The site on this Corynebacterium 2Fe-2S iron-sulfur cluster binding domain-containing protein posed a problem of mixed chemistry. Aspartates and glutamates, which are costly to strip of water, lay beside nonpolar side chains and exposed loop backbone, and a binder had to accommodate them all.

Target sequence: MTNSIPDDNSAGDDPADDSAATPSDAKPSTAHVFMEDTEEDIEWPAGKRLLYAMLDAGLDAPYGCTEGECGACQCVVEPHDNATTHMVHNNVLDEYDIADDMTLACQTVSDTPGGKFDVSYDF

Starting design, a 64-residue minibinder with three helices: QRQQRRQQRRQRRRQHYKKSPIPLARALYNAAYTRELLRQYPGSKSLRNIYEDNLDRYLILAQQ

In silico complex, binder last:
């Protein structure tokens, strides 16, 4: 049995800087989602749209176009502390909606590594 | 408590809709789109809230 180990078997991680690197190196956020009869915490990875974080967690979040054009994914997102979010694209909500903590879940990304947010559809 | 917050938020949103810069045709489209989704998922309270909010905006803008 040839179990010999070459001298260069040390833990040199050579390809860590590939182009597939994403903001996922940042600490994921947490969303506390209030859904009809339930509430639960879900992981919200850095760079992931809130809608997909909810769907990946098995929640029945509403959506339509997923392009920021229809409003079917509208929800309220209230950040804890000074956490923030942004929408990638928004052709639905005006400045008054945004000031009232409305967002389009299909376009919403957390700006805050390790941020905590409450998400609801009670509006 | 949640019901009271929901009603307060809805009242605030209705006040703002009188000043909304969204074109009337867009408000109608948004209401119609979400109505069709609600028809497909009639038990969805989330979609009902979204549709009712879109309808409110359309009706308020149409009365201008």

All structures and changes in binding were computed, not measured. Each mutant of the binder was built on and compared with the baseline, the best design so far.

## Mutant 1: positions 16 and 50

The mutant with H to I at position 16 and I to E at position 50 was a weaker predicted binder than the baseline. H16 in helix 1 had rested against the target's Y96, and I50 in helix 3 against its A72, Q74 and F123. The mutant could not be placed reliably. Burying a carboxylate in that largely nonpolar patch was a plausible cost, though neither mutation was tested alone.

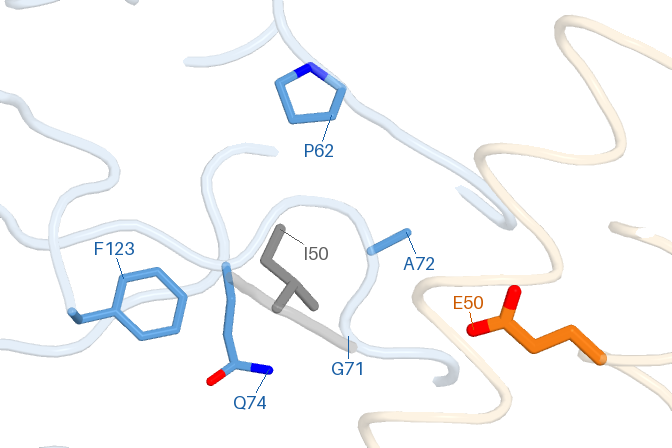
I to E at position 50, overlaid on the baseline pose, with the old side chain gray, the new one orange and target residues including A72, Q74 and F123 blue. Here and below, any dashes link polar atoms that lie close in one sampled model; the description keeps to bonds found in a majority of the models.

## Mutant 2: positions 12 and 13

Predicted binding with R to K at position 12 and R to T at position 13 worsened. These helix 1 arginines had formed salt bridges with the target's D100 and D97, respectively, and R13 had also touched its M102. No dependable complex emerged. Lysine's shorter reach and threonine's lack of charge could each have contributed.

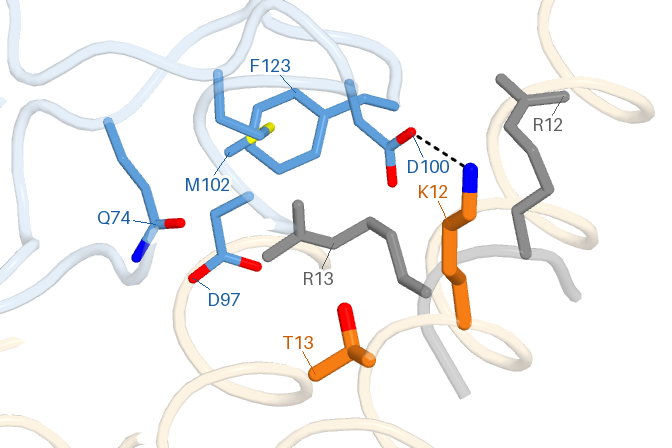
R to K at position 12 and R to T at position 13, with target D97, D100 and M102.

## Mutant 3: position 41

With Y to Q at position 41, the binder was predicted to bind more tightly, and this became the baseline. Neither side chain, in the loop between helices 2 and 3, contacted the target steadily. Elsewhere, binder R9 gained packing against target D100, and binder I50 against target Y121. Local contacts did not explain the gain, which may have been indirect.

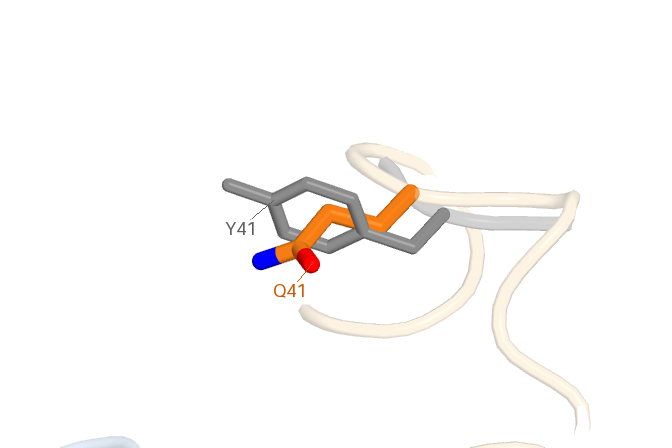
Y to Q at position 41, with no target residue near enough to draw.

## Mutant 4: positions 29 and 49

Y to F at position 29 and N to W at position 49 left the modelled hold looser. Position 29 in helix 2 only grazed target E69, before and after. In helix 3, N49 had hydrogen-bonded to the backbone of target Y121, whereas tryptophan lay against target D122 and F123. That packing may not have repaid the lost bond, although the missing tyrosine hydroxyl could also have mattered.

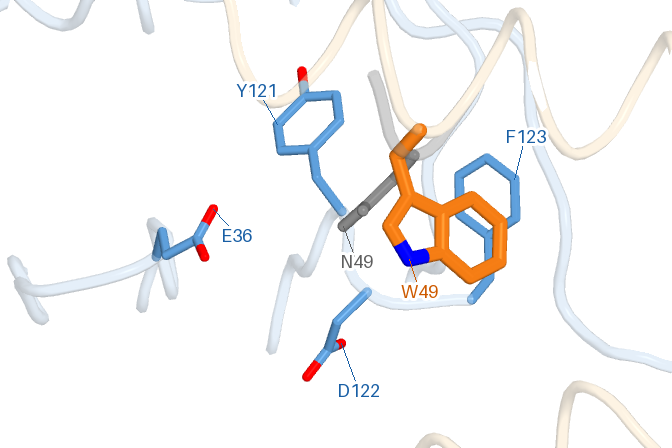
N to W at position 49, with target Y121, D122 and F123.

## Mutant 5: positions 9 and 26

With R to G at position 9 and R to Y at position 26, computed binding went down. R9 in helix 1 had paired with the target's E78 while lying along its V76, D100 and F123. R26 in helix 2 had engaged both the carboxylate and backbone of target E69. The new arrangement was uncertain, but two positive charges were gone, and glycine may have loosened helix 1.

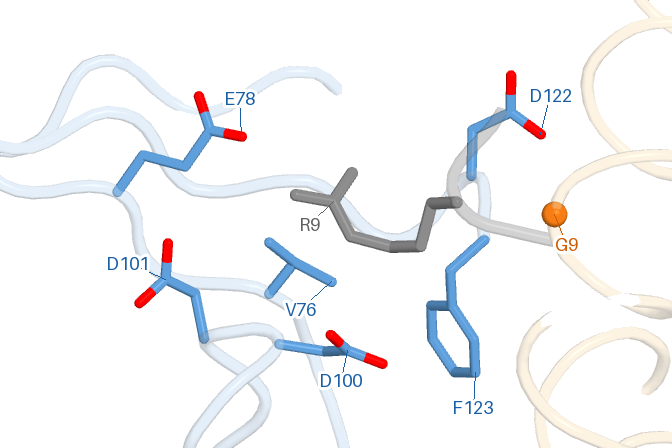
R to G at position 9, with target V76, E78, D100 and F123.

## Mutant 6: position 12

R to H at position 12 was predicted to reduce affinity. The arginine had bridged to target D100, and the mutant had no trustworthy placement. Histidine, shorter and mostly neutral, probably could not replace that ion pair.

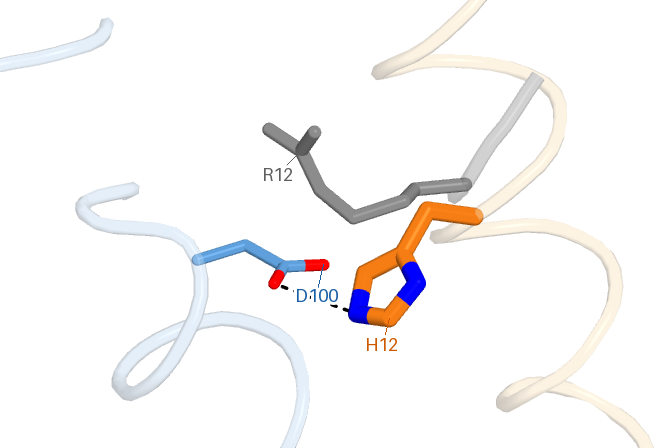
R to H at position 12, with target D100.

## Mutant 7: positions 47 and 54

The mutant with L to R at position 47 and N to D at position 54 was a far weaker predicted binder. In helix 3, L47 had sat against target P62, while N54 only brushed target Q74. The binding geometry was unresolved. Either a charge at a nonpolar contact or another carboxylate near this acidic surface could have been responsible.

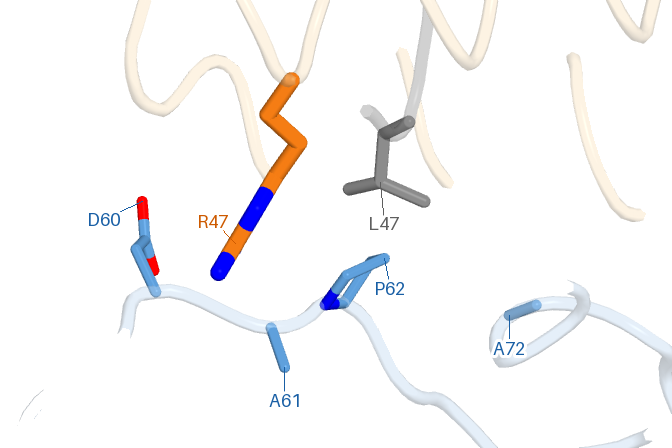
L to R at position 47, overlaid on the baseline pose, with target D60, P62 and A72.

## Mutant 8: positions 13 and 22

Modelled binding with R to H at position 13 and I to A at position 22 worsened greatly. R13 had bridged the target's D97 and D100 and touched its M102, while loop residue I22 had only skimmed target V92 and D94. Losing the arginine seemed the likelier cause, but the paired mutations and an unreliable complex left that open.

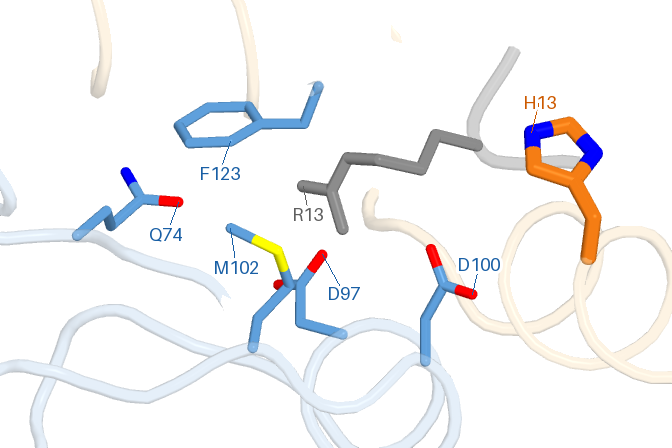
R to H at position 13, overlaid on the baseline pose, with target D97, D100 and M102.

## Mutant 9: position 57

With R to V at position 57, the binder was predicted to bind less tightly. This helix 3 arginine had formed salt bridges with target D94 and D97. The mutant's contacts were uncertain, but valine offered neither the charge nor the reach to serve those aspartates.

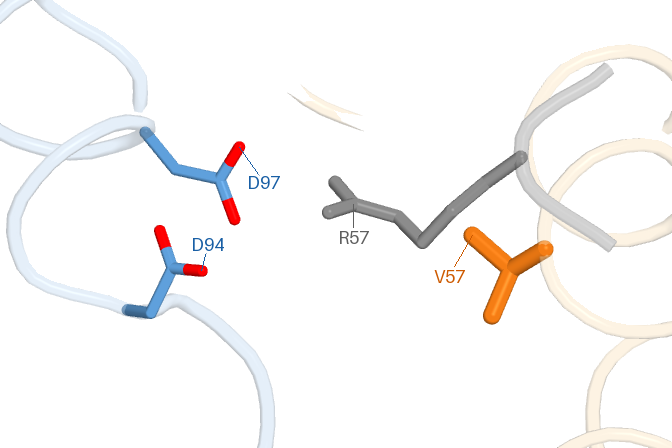
R to V at position 57, with target D94 and D97.

## Mutant 10: position 57

R to N at position 57 left the computed hold far looser, again without a credible complex. Polarity alone apparently could not replace a positive charge beside target D94 and D97. The contacts did not explain why asparagine fared worse than valine.

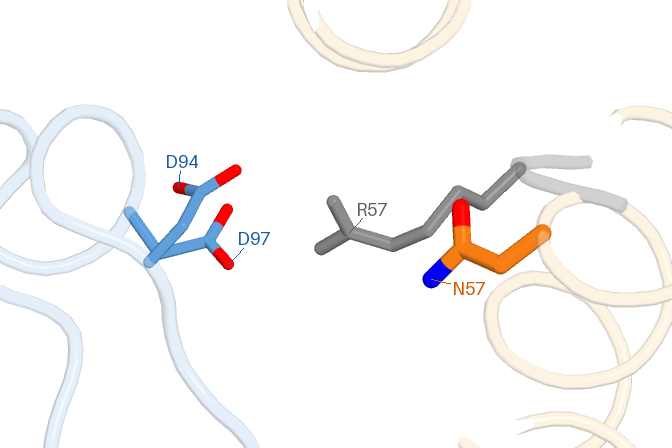
R to N at position 57, with target D94 and D97.

## Mutant 11: position 47

With L to I at position 47, predicted binding went down sharply. Leucine had packed against target P62, and the mutant found no convincing fit. Isoleucine is equally large but branches nearer the backbone, so shape or helix preference seemed to matter beyond hydrophobicity.

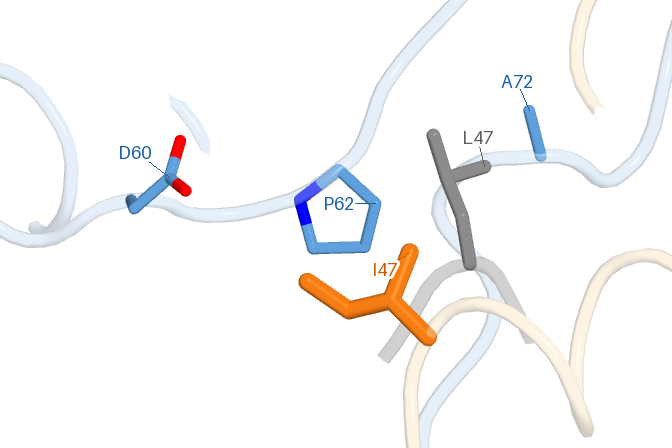
L to I at position 47, with target D60, P62 and A72.

## Mutant 12: positions 33 and 50

Y to E at position 33 with I to M at position 50 reduced predicted affinity. Y33 in helix 2 had covered target C70, and I50 had nestled among target P62, A72, Y121 and F123. New contacts could not be assigned. Exchanging a ring for a carboxylate, or a branched side chain for a flexible one, may have spoiled this packing.

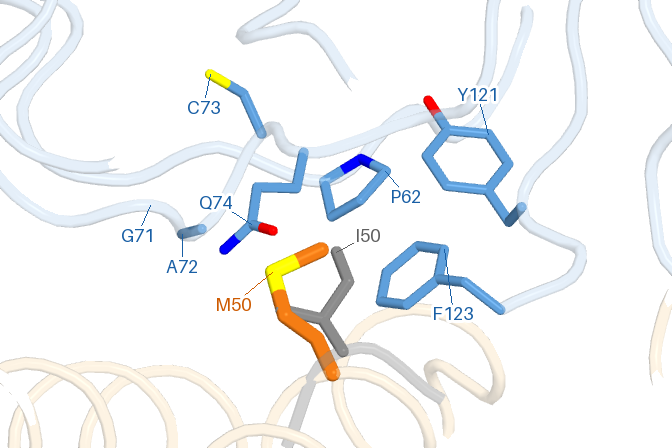
I to M at position 50, with target P62, A72, Y121 and F123.

## Mutant 13: positions 34 and 45

The mutant with T to Y at position 34 and K to P at position 45 was modelled as a much weaker binder. T34 in helix 2 had met target A72, while K45 had leaned on target E36 and paired with target D37. No clear binding mode remained. Tyrosine may have crowded the interface, while proline removed a charge and may have distorted helix 3.

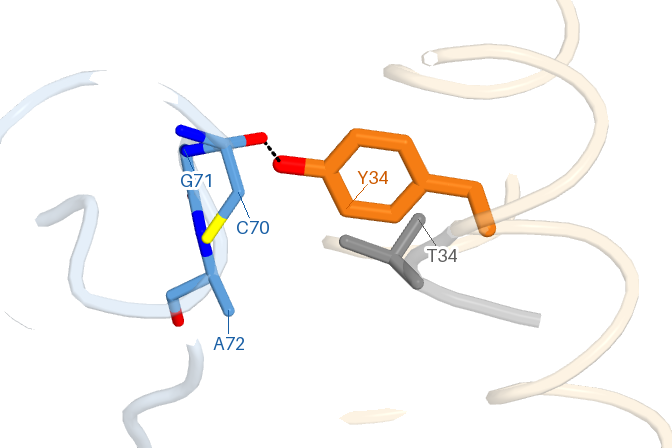
T to Y at position 34, with target C70, G71 and A72.

## Mutant 14: positions 8 and 21

Computed binding with Q to R at position 8 and P to K at position 21 worsened. Position 8 in helix 1 made no lasting contact either way. Loop residue P21 had rested on target D94, which lysine scarcely reached. Binder R5 also lost its salt bridge to target E78, and binder R9 its packing on target D100. Extra positive charge was apparently not enough.

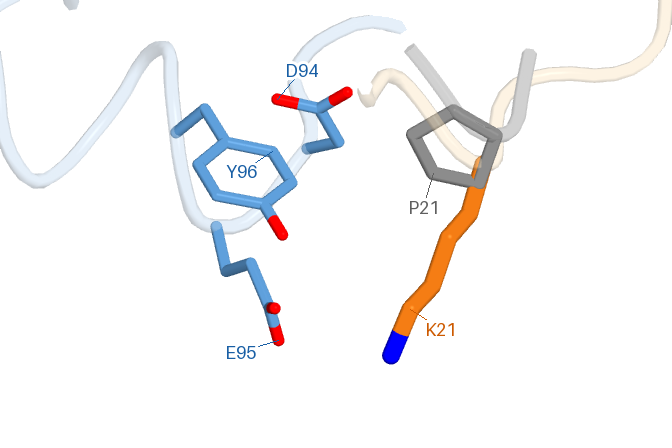
P to K at position 21, with target D94, E95 and Y96.

## Mutant 15: position 21

With P to R at position 21, the binder was expected to bind less tightly. Packing on target D94 gave way to a salt bridge with target E95, and binder R6 and R13 gained contact with target F123. However, R13 lost its bridge to target D97, and binder R9 and I50 lost packing on target D100 and Y121, respectively. Both replacements at position 21 suggested that proline's rigidity helped to seat the binder.

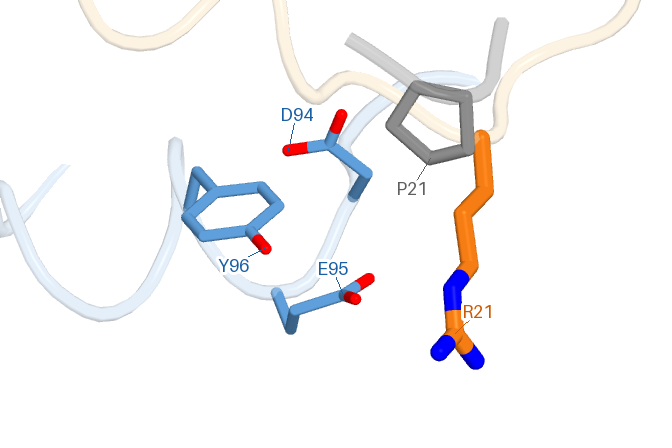
P to R at position 21, with target D94, E95 and Y96.

## Mutant 16: positions 24 and 30

L to I at position 24 and N to Q at position 30 left the predicted hold far tighter, and both helix 2 mutations entered the baseline. Position 24 had no steady target contact with either residue. N30 had only grazed target C70 and V92, whereas glutamine packed against both and hydrogen-bonded to the backbone of target E69 and N91.

Helix 1 gained contacts with target D122 and F123, while binder R26 lost its backbone bond to target E69, and binder S46 and N49 lost contacts with target Y121. Glutamine's reach offered one explanation, but an indirect contribution from I24 could not be excluded.

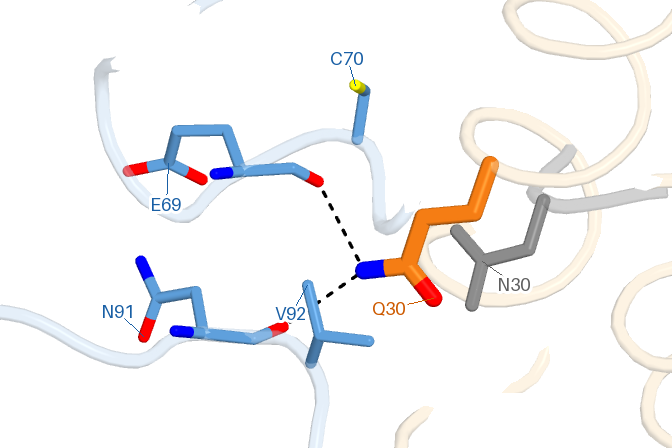
N to Q at position 30, with target E69, C70, N91 and V92.

## Mutant 17: positions 49 and 53

With N to S at position 49 and D to Y at position 53, modelled binding went down. The hydrogen bond from position 49 moved from the backbone of target F123 to that of target Y121. D53 in helix 3 had hardly touched target Q74 and F123; tyrosine bonded to the target's D97 and packed on its M102 and F123. Binder R9, however, lost its salt bridge to target D100 and its backbone bond to target D122, losses that may have outweighed the gains.

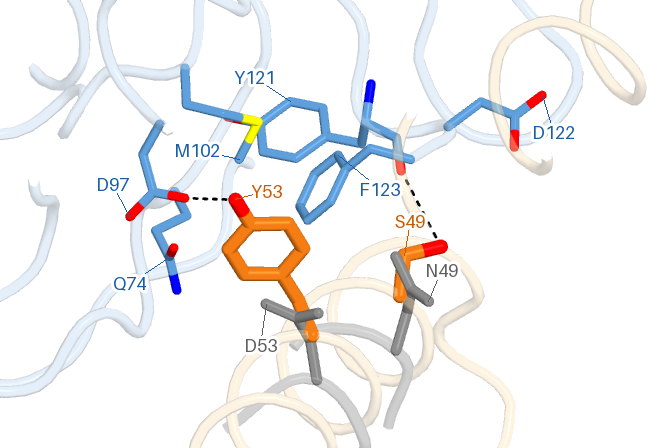
N to S at position 49 and D to Y at position 53, with target D97, M102, Y121 and F123.

## Mutant 18: positions 30 and 53

Q to N at position 30 with D to R at position 53 enhanced predicted affinity, and both were kept. The restored asparagine bonded to the backbone of target E69 and C70 and touched target V92. R53 formed a salt bridge with the target's D97, bonded to its Q74 and lay against its F123.

Binder R26 regained bonds to target E69, although binder R9 and R13 lost bridges to target D100 and D97, respectively. Reversing the charge at position 53 plausibly turned repulsion into attraction, but that mutation was never isolated.

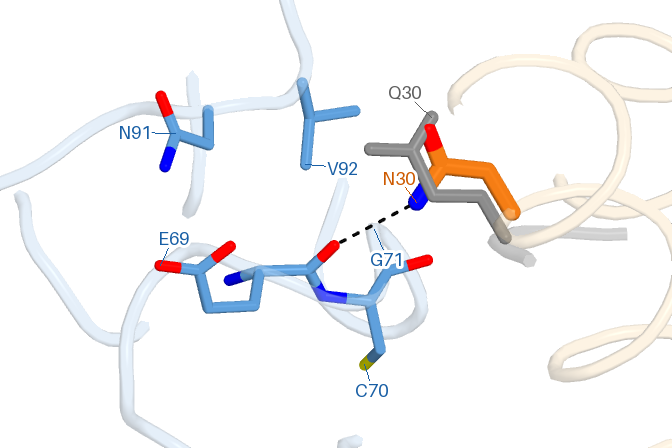
Q to N at position 30, with target E69, C70, N91 and V92.

## The final design

Mutant 18 was the best overall, with far better predicted binding than the start and a confidently modelled interface. It carried L to I at position 24, Y to Q at position 41 and D to R at position 53.

Final sequence: QRQQRRQQRRQRRRQHYKKSPIPIARALYNAAYTRELLRQQPGSKSLRNIYERNLDRYLILAQQ

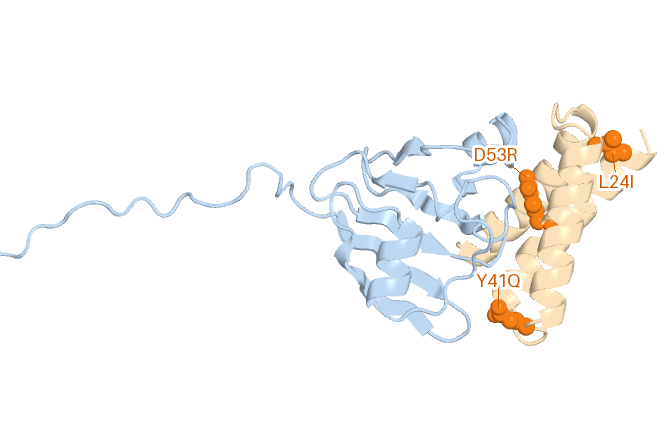
The final complex, with the target pale blue, the binder pale orange and side chains differing from the start as orange spheres.

The predictions favored long, positive side chains facing the target's carboxylates: arginine at binder positions 12 and 57 and, on evidence from paired mutations, at 9, 13, 26 and 53. Against target P62, C70, A72 and F123, they favored uncharged, well-fitting residues, most clearly binder L47, along with Y33, T34 and I50. An amide at binder position 30 suited the target's loop backbone, and proline suited position 21. Binder Q41 and, less certainly, I24 were favored without steady target contact.

The predictions argued against shortening the salt-bridging arginines, putting charge or bulk into the nonpolar contacts, reshaping binder L47, or trading the loop proline for more positive charge.